# Binder design notes: a SpoU-type RNA methyltransferase domain

The target is a tRNA/rRNA methyltransferase SpoU type domain-containing protein from Bacillota; the binder is an 81-residue minibinder.

Target sequence: MNLESFEKYNSQLPYSYAFGAFVTIELLKNRPQDVLCVFIDKKFQNQEVLNSILSFCKNEKIPVKWDQKTINKIRAKENCLIIGVFLKKIYPVDGKRQVLLKNIQDEGTLGTIIRSIRGFEFNQLVLIDPKIDLFHPQVIRASMGSFFSVSISIYPSLNAYKQDFNNQPIYFCHKNGLLSLNQMEKDLTPLSLYFNENSFNENKNSIQINDQCSLENNINIVLFHFYSS

Starting binder sequence: MLDAEEVKSLFEAFIEEYGDDEDLIITVLNPLFYKMIKHGPSEEAYEELREFLKNNPDLVKKLLEKFPDERIRELIKELLE

Backbone model:
Amino acid sequence: MNLESFEKYNSQLPYSYAFGAFVTIELLKNRPQDVLCVFIDKKFQNQEVLNSILSFCKNEKIPVKWDQKTINKIRAKENCLIIGVFLKKIYPVDGKRQVLLKNIQDEGTLGTIIRSIRGFEFNQLVLIDPKIDLFHPQVIRASMGSFFSVSISIYPSLNAYKQDFNNQPIYFCHKNGLLSLNQMEKDLTPLSLYFNENSFNENKNSIQINDQCSLENNINIVLFHFYSS
Amino acid sequence: MLDAEEVKSLFEAFIEEYGDDEDLIITVLNPLFYKMIKHGPSEEAYEELREFLKNNPDLVKKLLEKFPDERIRELIKELLE
Repeated sequence: MNLESFEKYNSQLPYSYAFGAFVTIELLKNRPQDVLCVFIDKKFQNQEVLNSILSFCKNEKIPVKWDQKTINKIRAKENCLIIGVFLKKIYPVDGKRQVLLKNIQDEGTLGTIIRSIRGFEFNQLVLIDPKIDLFHPQVIRASMGSFFSVSISIYPSLNAYKQDFNNQPIYFCHKNGLLSLNQMEKDLTPLSLYFNENSFNENKNSIQINDQCSLENNINIVLFHFYSS
Repeated sequence: MLDAEEVKSLFEAFIEEYGDDEDLIITVLNPLFYKMIKHGPSEEAYEELREFLKNNPDLVKKLLEKFPDERIRELIKELLE
């Protein structure tokens, strides 16, 4: 794809933006083949970081662009001085331990959950009937670039997921779950952990979580249990 | 061991790029603290984290108020002595 001009982000674009040096470095490290270019504002002062980005881009033959007009048009905040531009591409799940999410309401929440999934080394995320834009720059930002290290699949329904993963046990995490997390083997595999931001009930294969905790906090507690193995 | 360079890089990003998103910072730190409980930090990572928390007392207050897991609260208090 040969793009000569870049637009302010919208969900119809074939590309998205990593806004900031930190997330751009994560993009470059993990998915250099998807990078269209890197924009650098001349005001960027950190020479160590700058030299690292320039060296990486040179080695990967990624264009570096300094066009201030384009940078001003596309950045979300004036203090964003590095922008990684990347093609939207799905890296589907294939691992034995997966996190399934339904009814996530905003990009910030999705991004922080992606960060946790990477942090506890599950690295496999399935979105069931998502209503938000997975590639929104705020998902990238809120994940602190973990987005680029996590395999993510999208399914229209849980039944569609089960068609591809019929040998994968699914445990449903909700306040009325029948199993205590402390009773579950830490080295259990294969394993899919289902979380829903909306209230739901499932009678079989259900793990009790604390309804006084946020979804993100419950995800961390559950993933830590299985990470400790 | 938790890698000191990873901890330093994360905190530099907080200072430089995420300073106005404290709720995001709190959420993003959760896996880091859990990893420290399991693996323990290296001496260098321990000092990086200690310095960061000491230099950000408002963040520490929010962490202690909002965090439901007592193991993490105890870790934070130990770091700050």

All structures and binding outcomes on this page were computed; nothing here was measured.

## The site

The target surface combined aromatic residues (Phe22, Phe120, Phe224, Tyr227) with charged ones (Glu26, Lys77, Arg115, Arg141, Glu216). In the starting model, binder helix 1 lay near target Phe22 and Met144, where the side chain of binder Glu17 hydrogen-bonded to the backbone of Ala21 and Phe22. In the following loop, binder Asp20 formed a salt bridge with target Lys77. Binder helix 2 ran past Thr112, Arg115, Ser116 and Phe120 towards Phe224 and Tyr227.

Each mutant below was built on the current lead, meaning the best-ranked design so far, and compared with it.

## Tyrosine 34 to valine

Binder Tyr34, in helix 2, packed against target Phe120, Asn220 and Phe224. The mutant replaced its aromatic ring with a small branched side chain. It was expected to be a weaker binder, so the starting design remained the current lead. The model gave no reliable placement for Val34. Valine's smaller size and missing ring probably left the two phenylalanines less well covered.

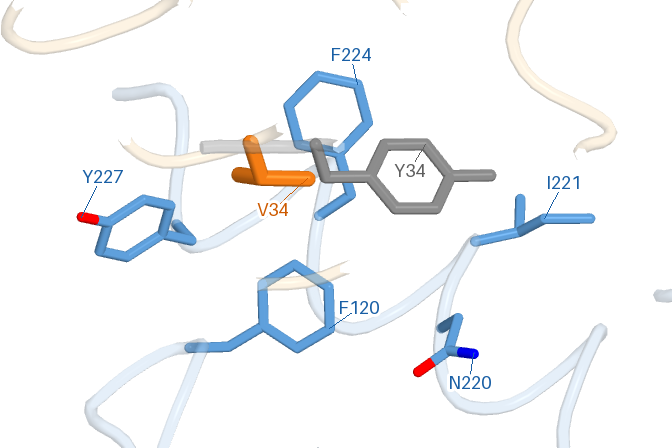
Tyrosine 34 to valine, with the old side chain in gray, the new one in orange and target residues, including Phe120, Asn220 and Phe224, in blue. Here and below, any dashes link polar atoms that lie close in one sampled model; the text follows the consensus of the predictions, so the two can differ.

## Glutamate 16 to lysine, proline 31 to lysine, lysine 35 to asparagine

Three substitutions were made together. Binder Glu16 only grazed target Asn79, Pro31 packed on Ser116 and Phe120, and Lys35 lay against Tyr227. The mutant ranked far lower and was dropped. None of the new side chains had a dependable modelled position. Placing a charged lysine at 31, beside Phe120, may have hurt, but the trial could not separate the three changes.

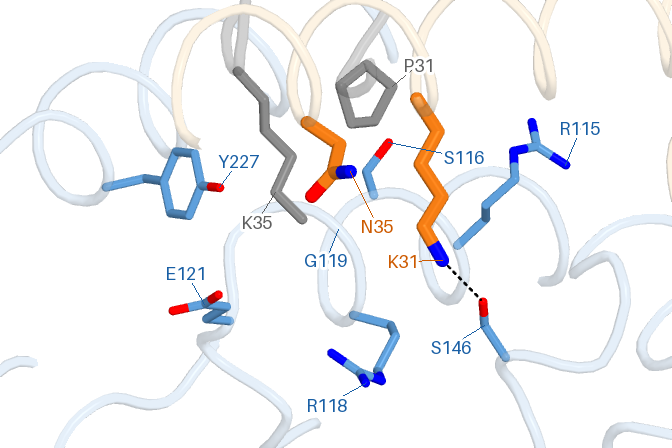
Proline 31 to lysine and lysine 35 to asparagine, shown with target Ser116, Gly119 and Tyr227.

## Aspartate 20 to glutamate, lysine 35 to glycine, isoleucine 37 to methionine

Binder Asp20 held the salt bridge with target Lys77, Lys35 packed on Tyr227, and Ile37 packed on Phe224. The combined mutant was predicted to be much more harmful than helpful, and the current lead was unchanged. The new contacts could not be modelled with confidence. Glycine removed the whole side chain facing Tyr227, a plausible contributor, though blame could not be assigned to any single substitution.

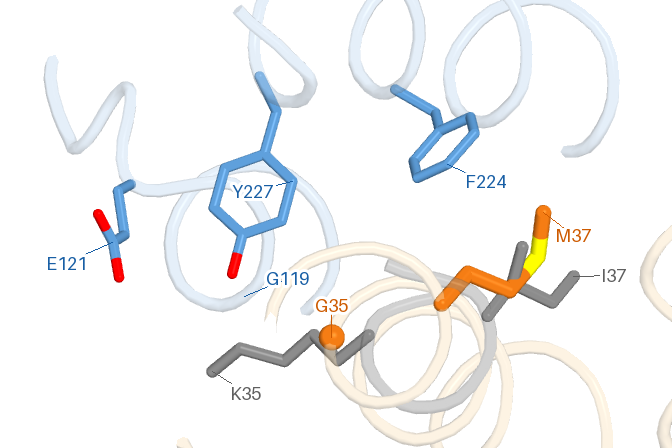
Lysine 35 to glycine and isoleucine 37 to methionine, shown with target Phe224 and Tyr227.

## Asparagine 30 to valine

Binder Asn30, in helix 2, hydrogen-bonded to target Asn217 and packed on Asn220. Valine cannot make that side-chain hydrogen bond. Even so, predicted binding was stronger, and this mutant became the current lead. Val30 kept the packing on Asn220, while binder Phe67 newly packed on Asn217 and Pro68 lost its contact with Cys213. The nonpolar contact may have compensated for the lost hydrogen bond.

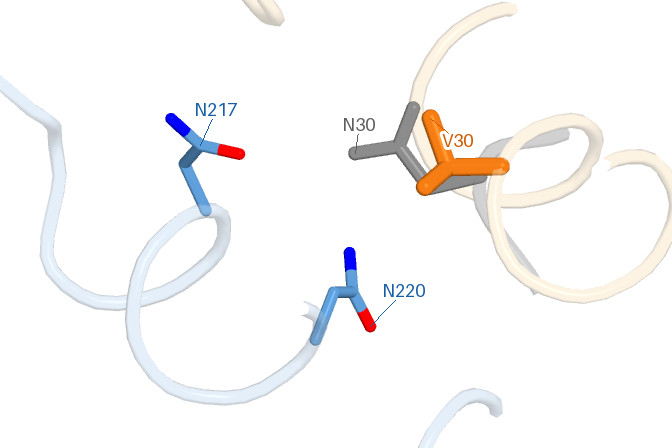
Asparagine 30 to valine, shown with target Asn217 and Asn220.

## Glutamate 12 to methionine

Binder Glu12, in helix 1, had no lasting contact with the target. Exchanging its charge for a nonpolar side chain was predicted to be harmless: the mutant ranked level with the current lead, which was kept. Met12 found no steady partner either. Nearby, binder Leu10 lost its packing on target Phe22, without a visible effect on the ranking.

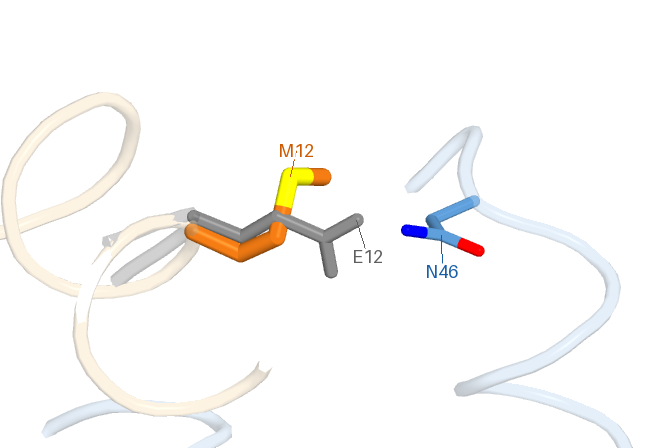
Glutamate 12 to methionine, shown with target Asn46.

## Glutamate 17 to phenylalanine, proline 68 to tyrosine

Binder Glu17 packed on target Gly20 and Ala21. Its side chain hydrogen-bonded to the backbone of Ala21 and Phe22, and its own backbone bonded to Arg141. Pro68, in a loop, lightly touched Cys213 and Asn217. With both replaced, the modelled interface deteriorated severely, and the mutant was not carried forward. Neither new residue was placed convincingly. Phenylalanine cannot replace glutamate's side-chain hydrogen bonds, which is a likely part of the loss, although Pro68 changed as well.

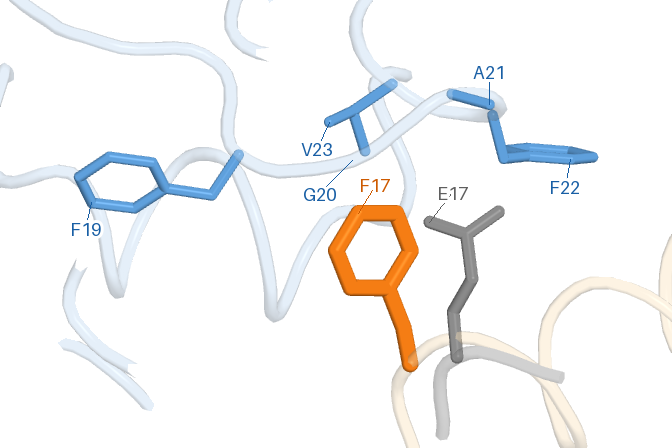
Glutamate 17 to phenylalanine, shown with target Gly20, Ala21 and Phe22.

## Serine 9 to arginine, lysine 35 to glutamine

Binder Ser9, near the start of helix 1, brushed target Phe22, while Lys35 packed on Tyr227. The double mutant ranked higher and became the current lead. The side chain of Arg9 hydrogen-bonded to the backbone of Phe22, packed on Phe22 and Ile25, and formed a salt bridge with Glu26, despite lying close to the like-charged Lys29. The side chain of Gln35 kept the Tyr227 contact and added a hydrogen bond to the backbone of Gly119. The opposite charges of Arg9 and Glu26 offer one likely reason, but the two substitutions were not tested apart.

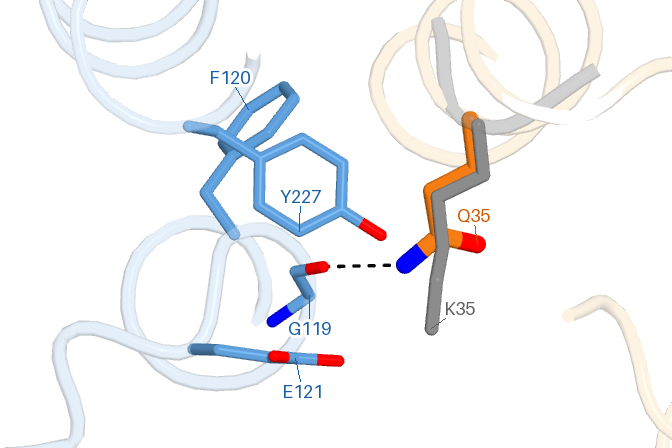
Lysine 35 to glutamine, shown with target Gly119, Phe120 and Tyr227.

## Tyrosine 18 to valine, tyrosine 34 to arginine

Both tyrosines were contact residues. The side chain of binder Tyr18 hydrogen-bonded to the backbone of target Arg141 and packed on Arg141 and Met144; Tyr34 again covered Phe120, Asn220 and Phe224. This mutant was expected to be a far weaker binder, leaving the current lead in place. No trustworthy contacts emerged for either replacement. Two aromatic rings were lost together, so their separate contributions remained unknown here.

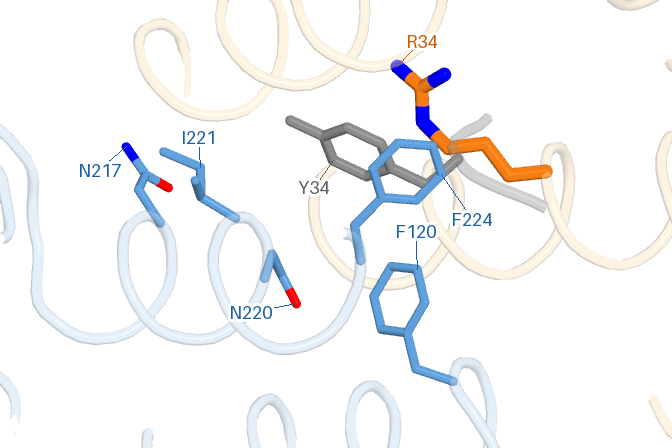
Tyrosine 34 to arginine, shown with target Phe120, Asn220 and Phe224.

## Aspartate 20 to methionine, aspartate 21 to glycine, threonine 27 to isoleucine

Binder Asp20 and Asp21 formed salt bridges with target Lys77 and Arg141, respectively. Thr27, in helix 2, packed on Thr112. Substituting all three was predicted to be severely harmful, and the mutant was set aside. The model did not settle on a believable arrangement for the new residues. Losing two negative charges opposite two positive ones probably contributed, but the isoleucine could not be ruled out as a cause.

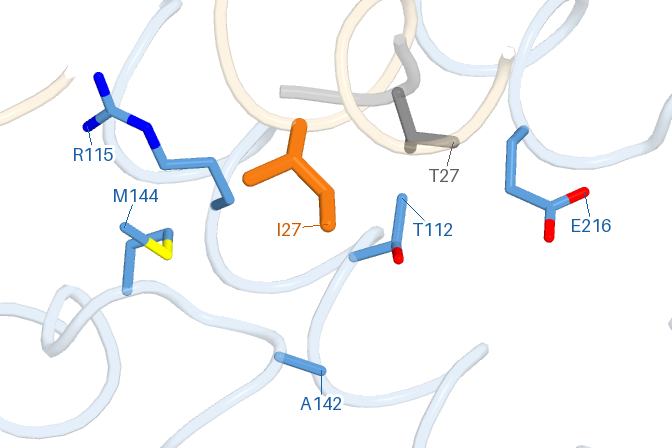
Threonine 27 to isoleucine, shown with target Thr112, Arg115 and Glu216.

## Leucine 24 to isoleucine, valine 28 to serine

Binder Leu24 packed on target Ala142, and Val28 packed on Arg115 and Met144. The paired mutant improved the modelled interface and became the current lead. Ile24 touched both Ala142 and Met144. Ser28 kept its predecessor's packing and gained a hydrogen bond from its backbone to Arg115, while binder Ile37 lost its contact with Phe224. The broader nonpolar contact at 24 may have helped; the pair was not separated.

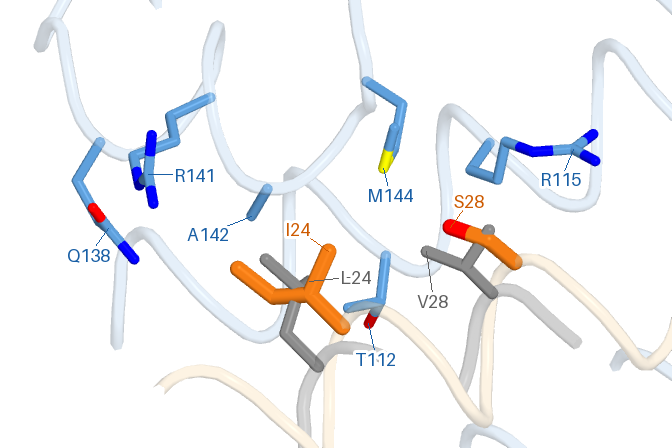
Leucine 24 to isoleucine and valine 28 to serine, shown with target Arg115, Ala142 and Met144.

## Alanine 13 to glutamine

Binder Ala13, in helix 1, packed on target Phe22. The longer, polar glutamine made the mutant rank lower, and alanine was retained. Gln13 did gain contacts, packing on Ala21 and Phe44 and hydrogen-bonding to Asn46. However, its packing on Phe22 vanished, as did Arg9's packing on Phe22 and salt bridge with Glu26. The added size probably disturbed this neighborhood, costing more than the new hydrogen bond returned.

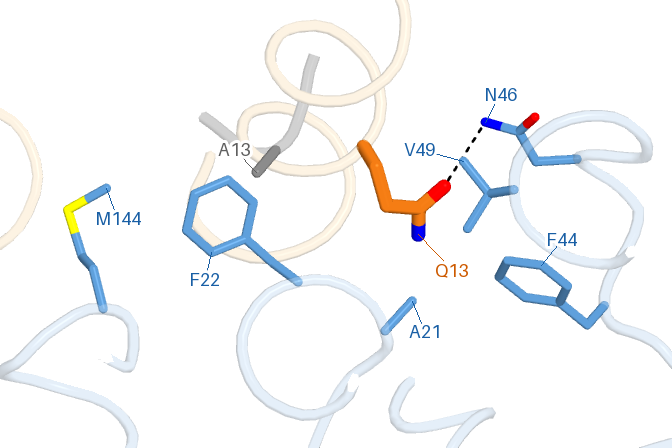
Alanine 13 to glutamine, shown with target Ala21, Phe22, Phe44 and Asn46.

## Serine 28 to alanine

Binder Ser28 packed on target Arg115 and Met144, with a backbone hydrogen bond to Arg115. Removing its hydroxyl left predicted binding essentially unchanged, so the current lead stayed. Ala28 made only slight contact with the same two residues, and the hydrogen bond was absent. Those contacts therefore seemed to matter little to the prediction.

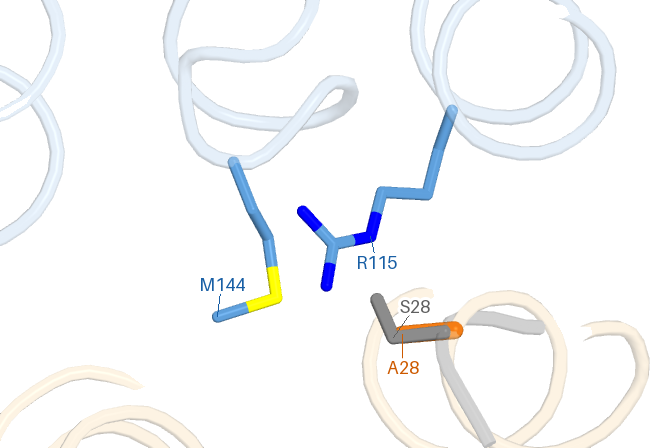
Serine 28 to alanine, shown with target Arg115 and Met144.

## Arginine 9 to serine, leucine 32 to alanine, lysine 38 to arginine

Binder Arg9 packed on target Phe22 and Ile25 and paired with Glu26. Leu32 skimmed Arg115. Lys38 packed on Tyr227 and Ser228, its side chain bonding to the Tyr227 backbone. The triple mutant was expected to be a weaker binder and was not kept. Ser9 packed on Glu48 and formed a backbone hydrogen bond to Asn46, but the salt bridge was gone. Arg38 retained the Tyr227 bond and packed on Phe224 and Tyr227, though near the like-charged Lys186. Loss of the Glu26 salt bridge is a reasonable suspect, not an isolated cause.

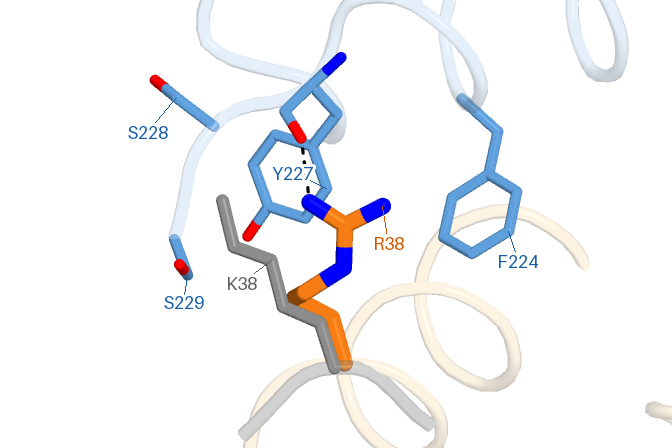
Lysine 38 to arginine, shown with target Phe224, Tyr227 and Ser228.

## Threonine 27 to serine, serine 28 to glycine, proline 31 to valine

Three neighboring helix 2 residues changed. Binder Thr27 packed on target Thr112, Ser28 contacted Arg115 and Met144, and Pro31 packed on Ser116 and Phe120. Predicted binding was stronger, and this mutant became the current lead. Ser27 kept Thr112 and added a hydrogen bond to Glu216; Gly28 barely met Arg115; Val31 covered Ser116, Gly119 and Phe120. Binder Ile37 and Phe67 gained contacts with Phe224 and Glu216, while Val30 lost Asn220. Valine's nonpolar packing beside Phe120 may have helped, but credit belongs to the set.

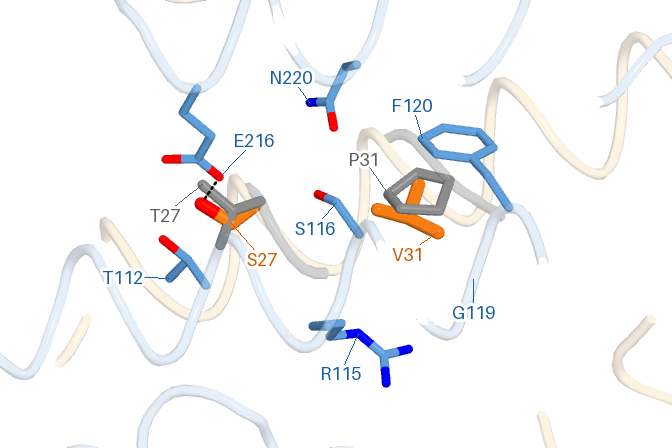
Threonine 27 to serine and proline 31 to valine, shown with target Thr112, Ser116, Phe120 and Glu216.

## Serine 27 to histidine, valine 31 to glutamine, proline 68 to histidine

Binder Ser27 packed on target Thr112 and hydrogen-bonded to Glu216, Val31 packed on Ser116, Gly119 and Phe120, and Pro68 lightly touched Asn217. The mutant ranked about equal to the current lead, which was retained. His27 kept the Glu216 bond, Gln31 hydrogen-bonded to Ser116 and Asn220, and His68 packed on Cys213 with a backbone hydrogen bond to Asn217. These extra contacts brought no predicted gain, and the model did not show why.

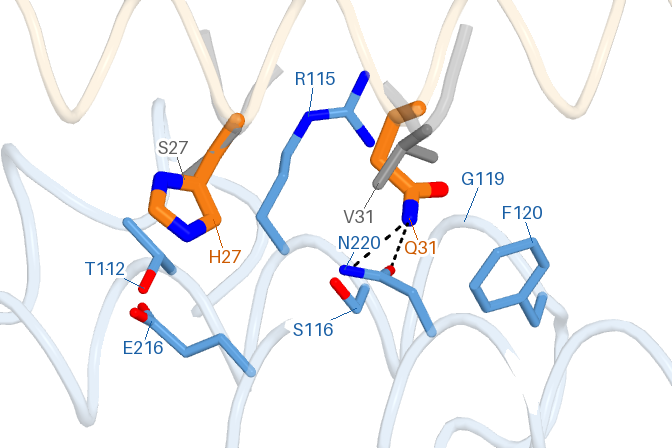
Serine 27 to histidine and valine 31 to glutamine, shown with target Ser116, Phe120, Asn220 and Glu216.

## The overall best design

The best-ranked design was the mutant with serine 27, glycine 28 and valine 31, which also carried arginine 9, isoleucine 24, valine 30 and glutamine 35 from earlier leads. It was predicted to bind far more strongly than the starting design, with a confidently modelled interface.

Final binder sequence: MLDAEEVKRLFEAFIEEYGDDEDIIISGLVVLFYQMIKHGPSEEAYEELREFLKNNPDLVKKLLEKFPDERIRELIKELLE

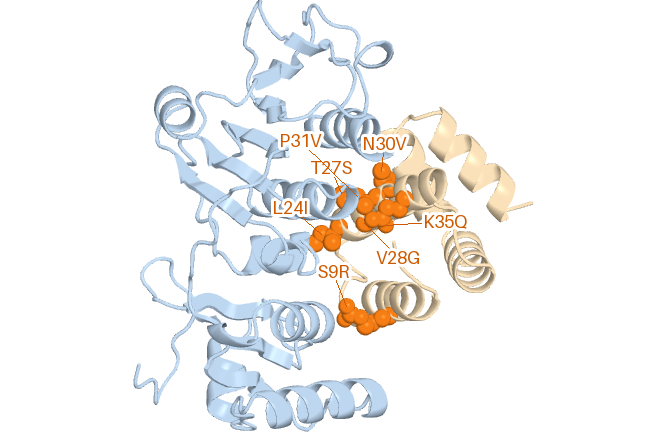
The whole final complex, with the target in pale blue, the binder in pale orange and side chains that differ from the start as orange spheres.

## What this target wants from a binder

The predictions favored an aromatic side chain at binder position 34, against target Phe120 and Phe224: valine alone ranked lower, and arginine fared badly alongside another change. They also favored a small nonpolar residue at 13, beside Phe22, where glutamine ranked lower despite new contacts. Valine at 30 was the clearest single gain.

Other preferences are less certain because substitutions came together. Arginine at 9, able to pair with Glu26, appeared in a better mutant and was lost in a worse one. Acidic residues at 17, 20 and 21 matched hydrogen-bonding or positively charged partners, and every mutant that altered them ranked far lower. Tyrosine at 18 and glutamine at 35 are sensible to keep on similar grounds.

Position 31 accepted valine, and glutamine within a neutral set, while lysine occurred only in a much worse one. Position 28 looked tolerant of small residues, and position 12 of a change in charge. Overall, the predictions advise against shrinking the aromatic contact at 34, crowding Phe22, or giving up the acidic residues near Lys77 and Arg141. They also caution against counting new contacts as proof of improvement.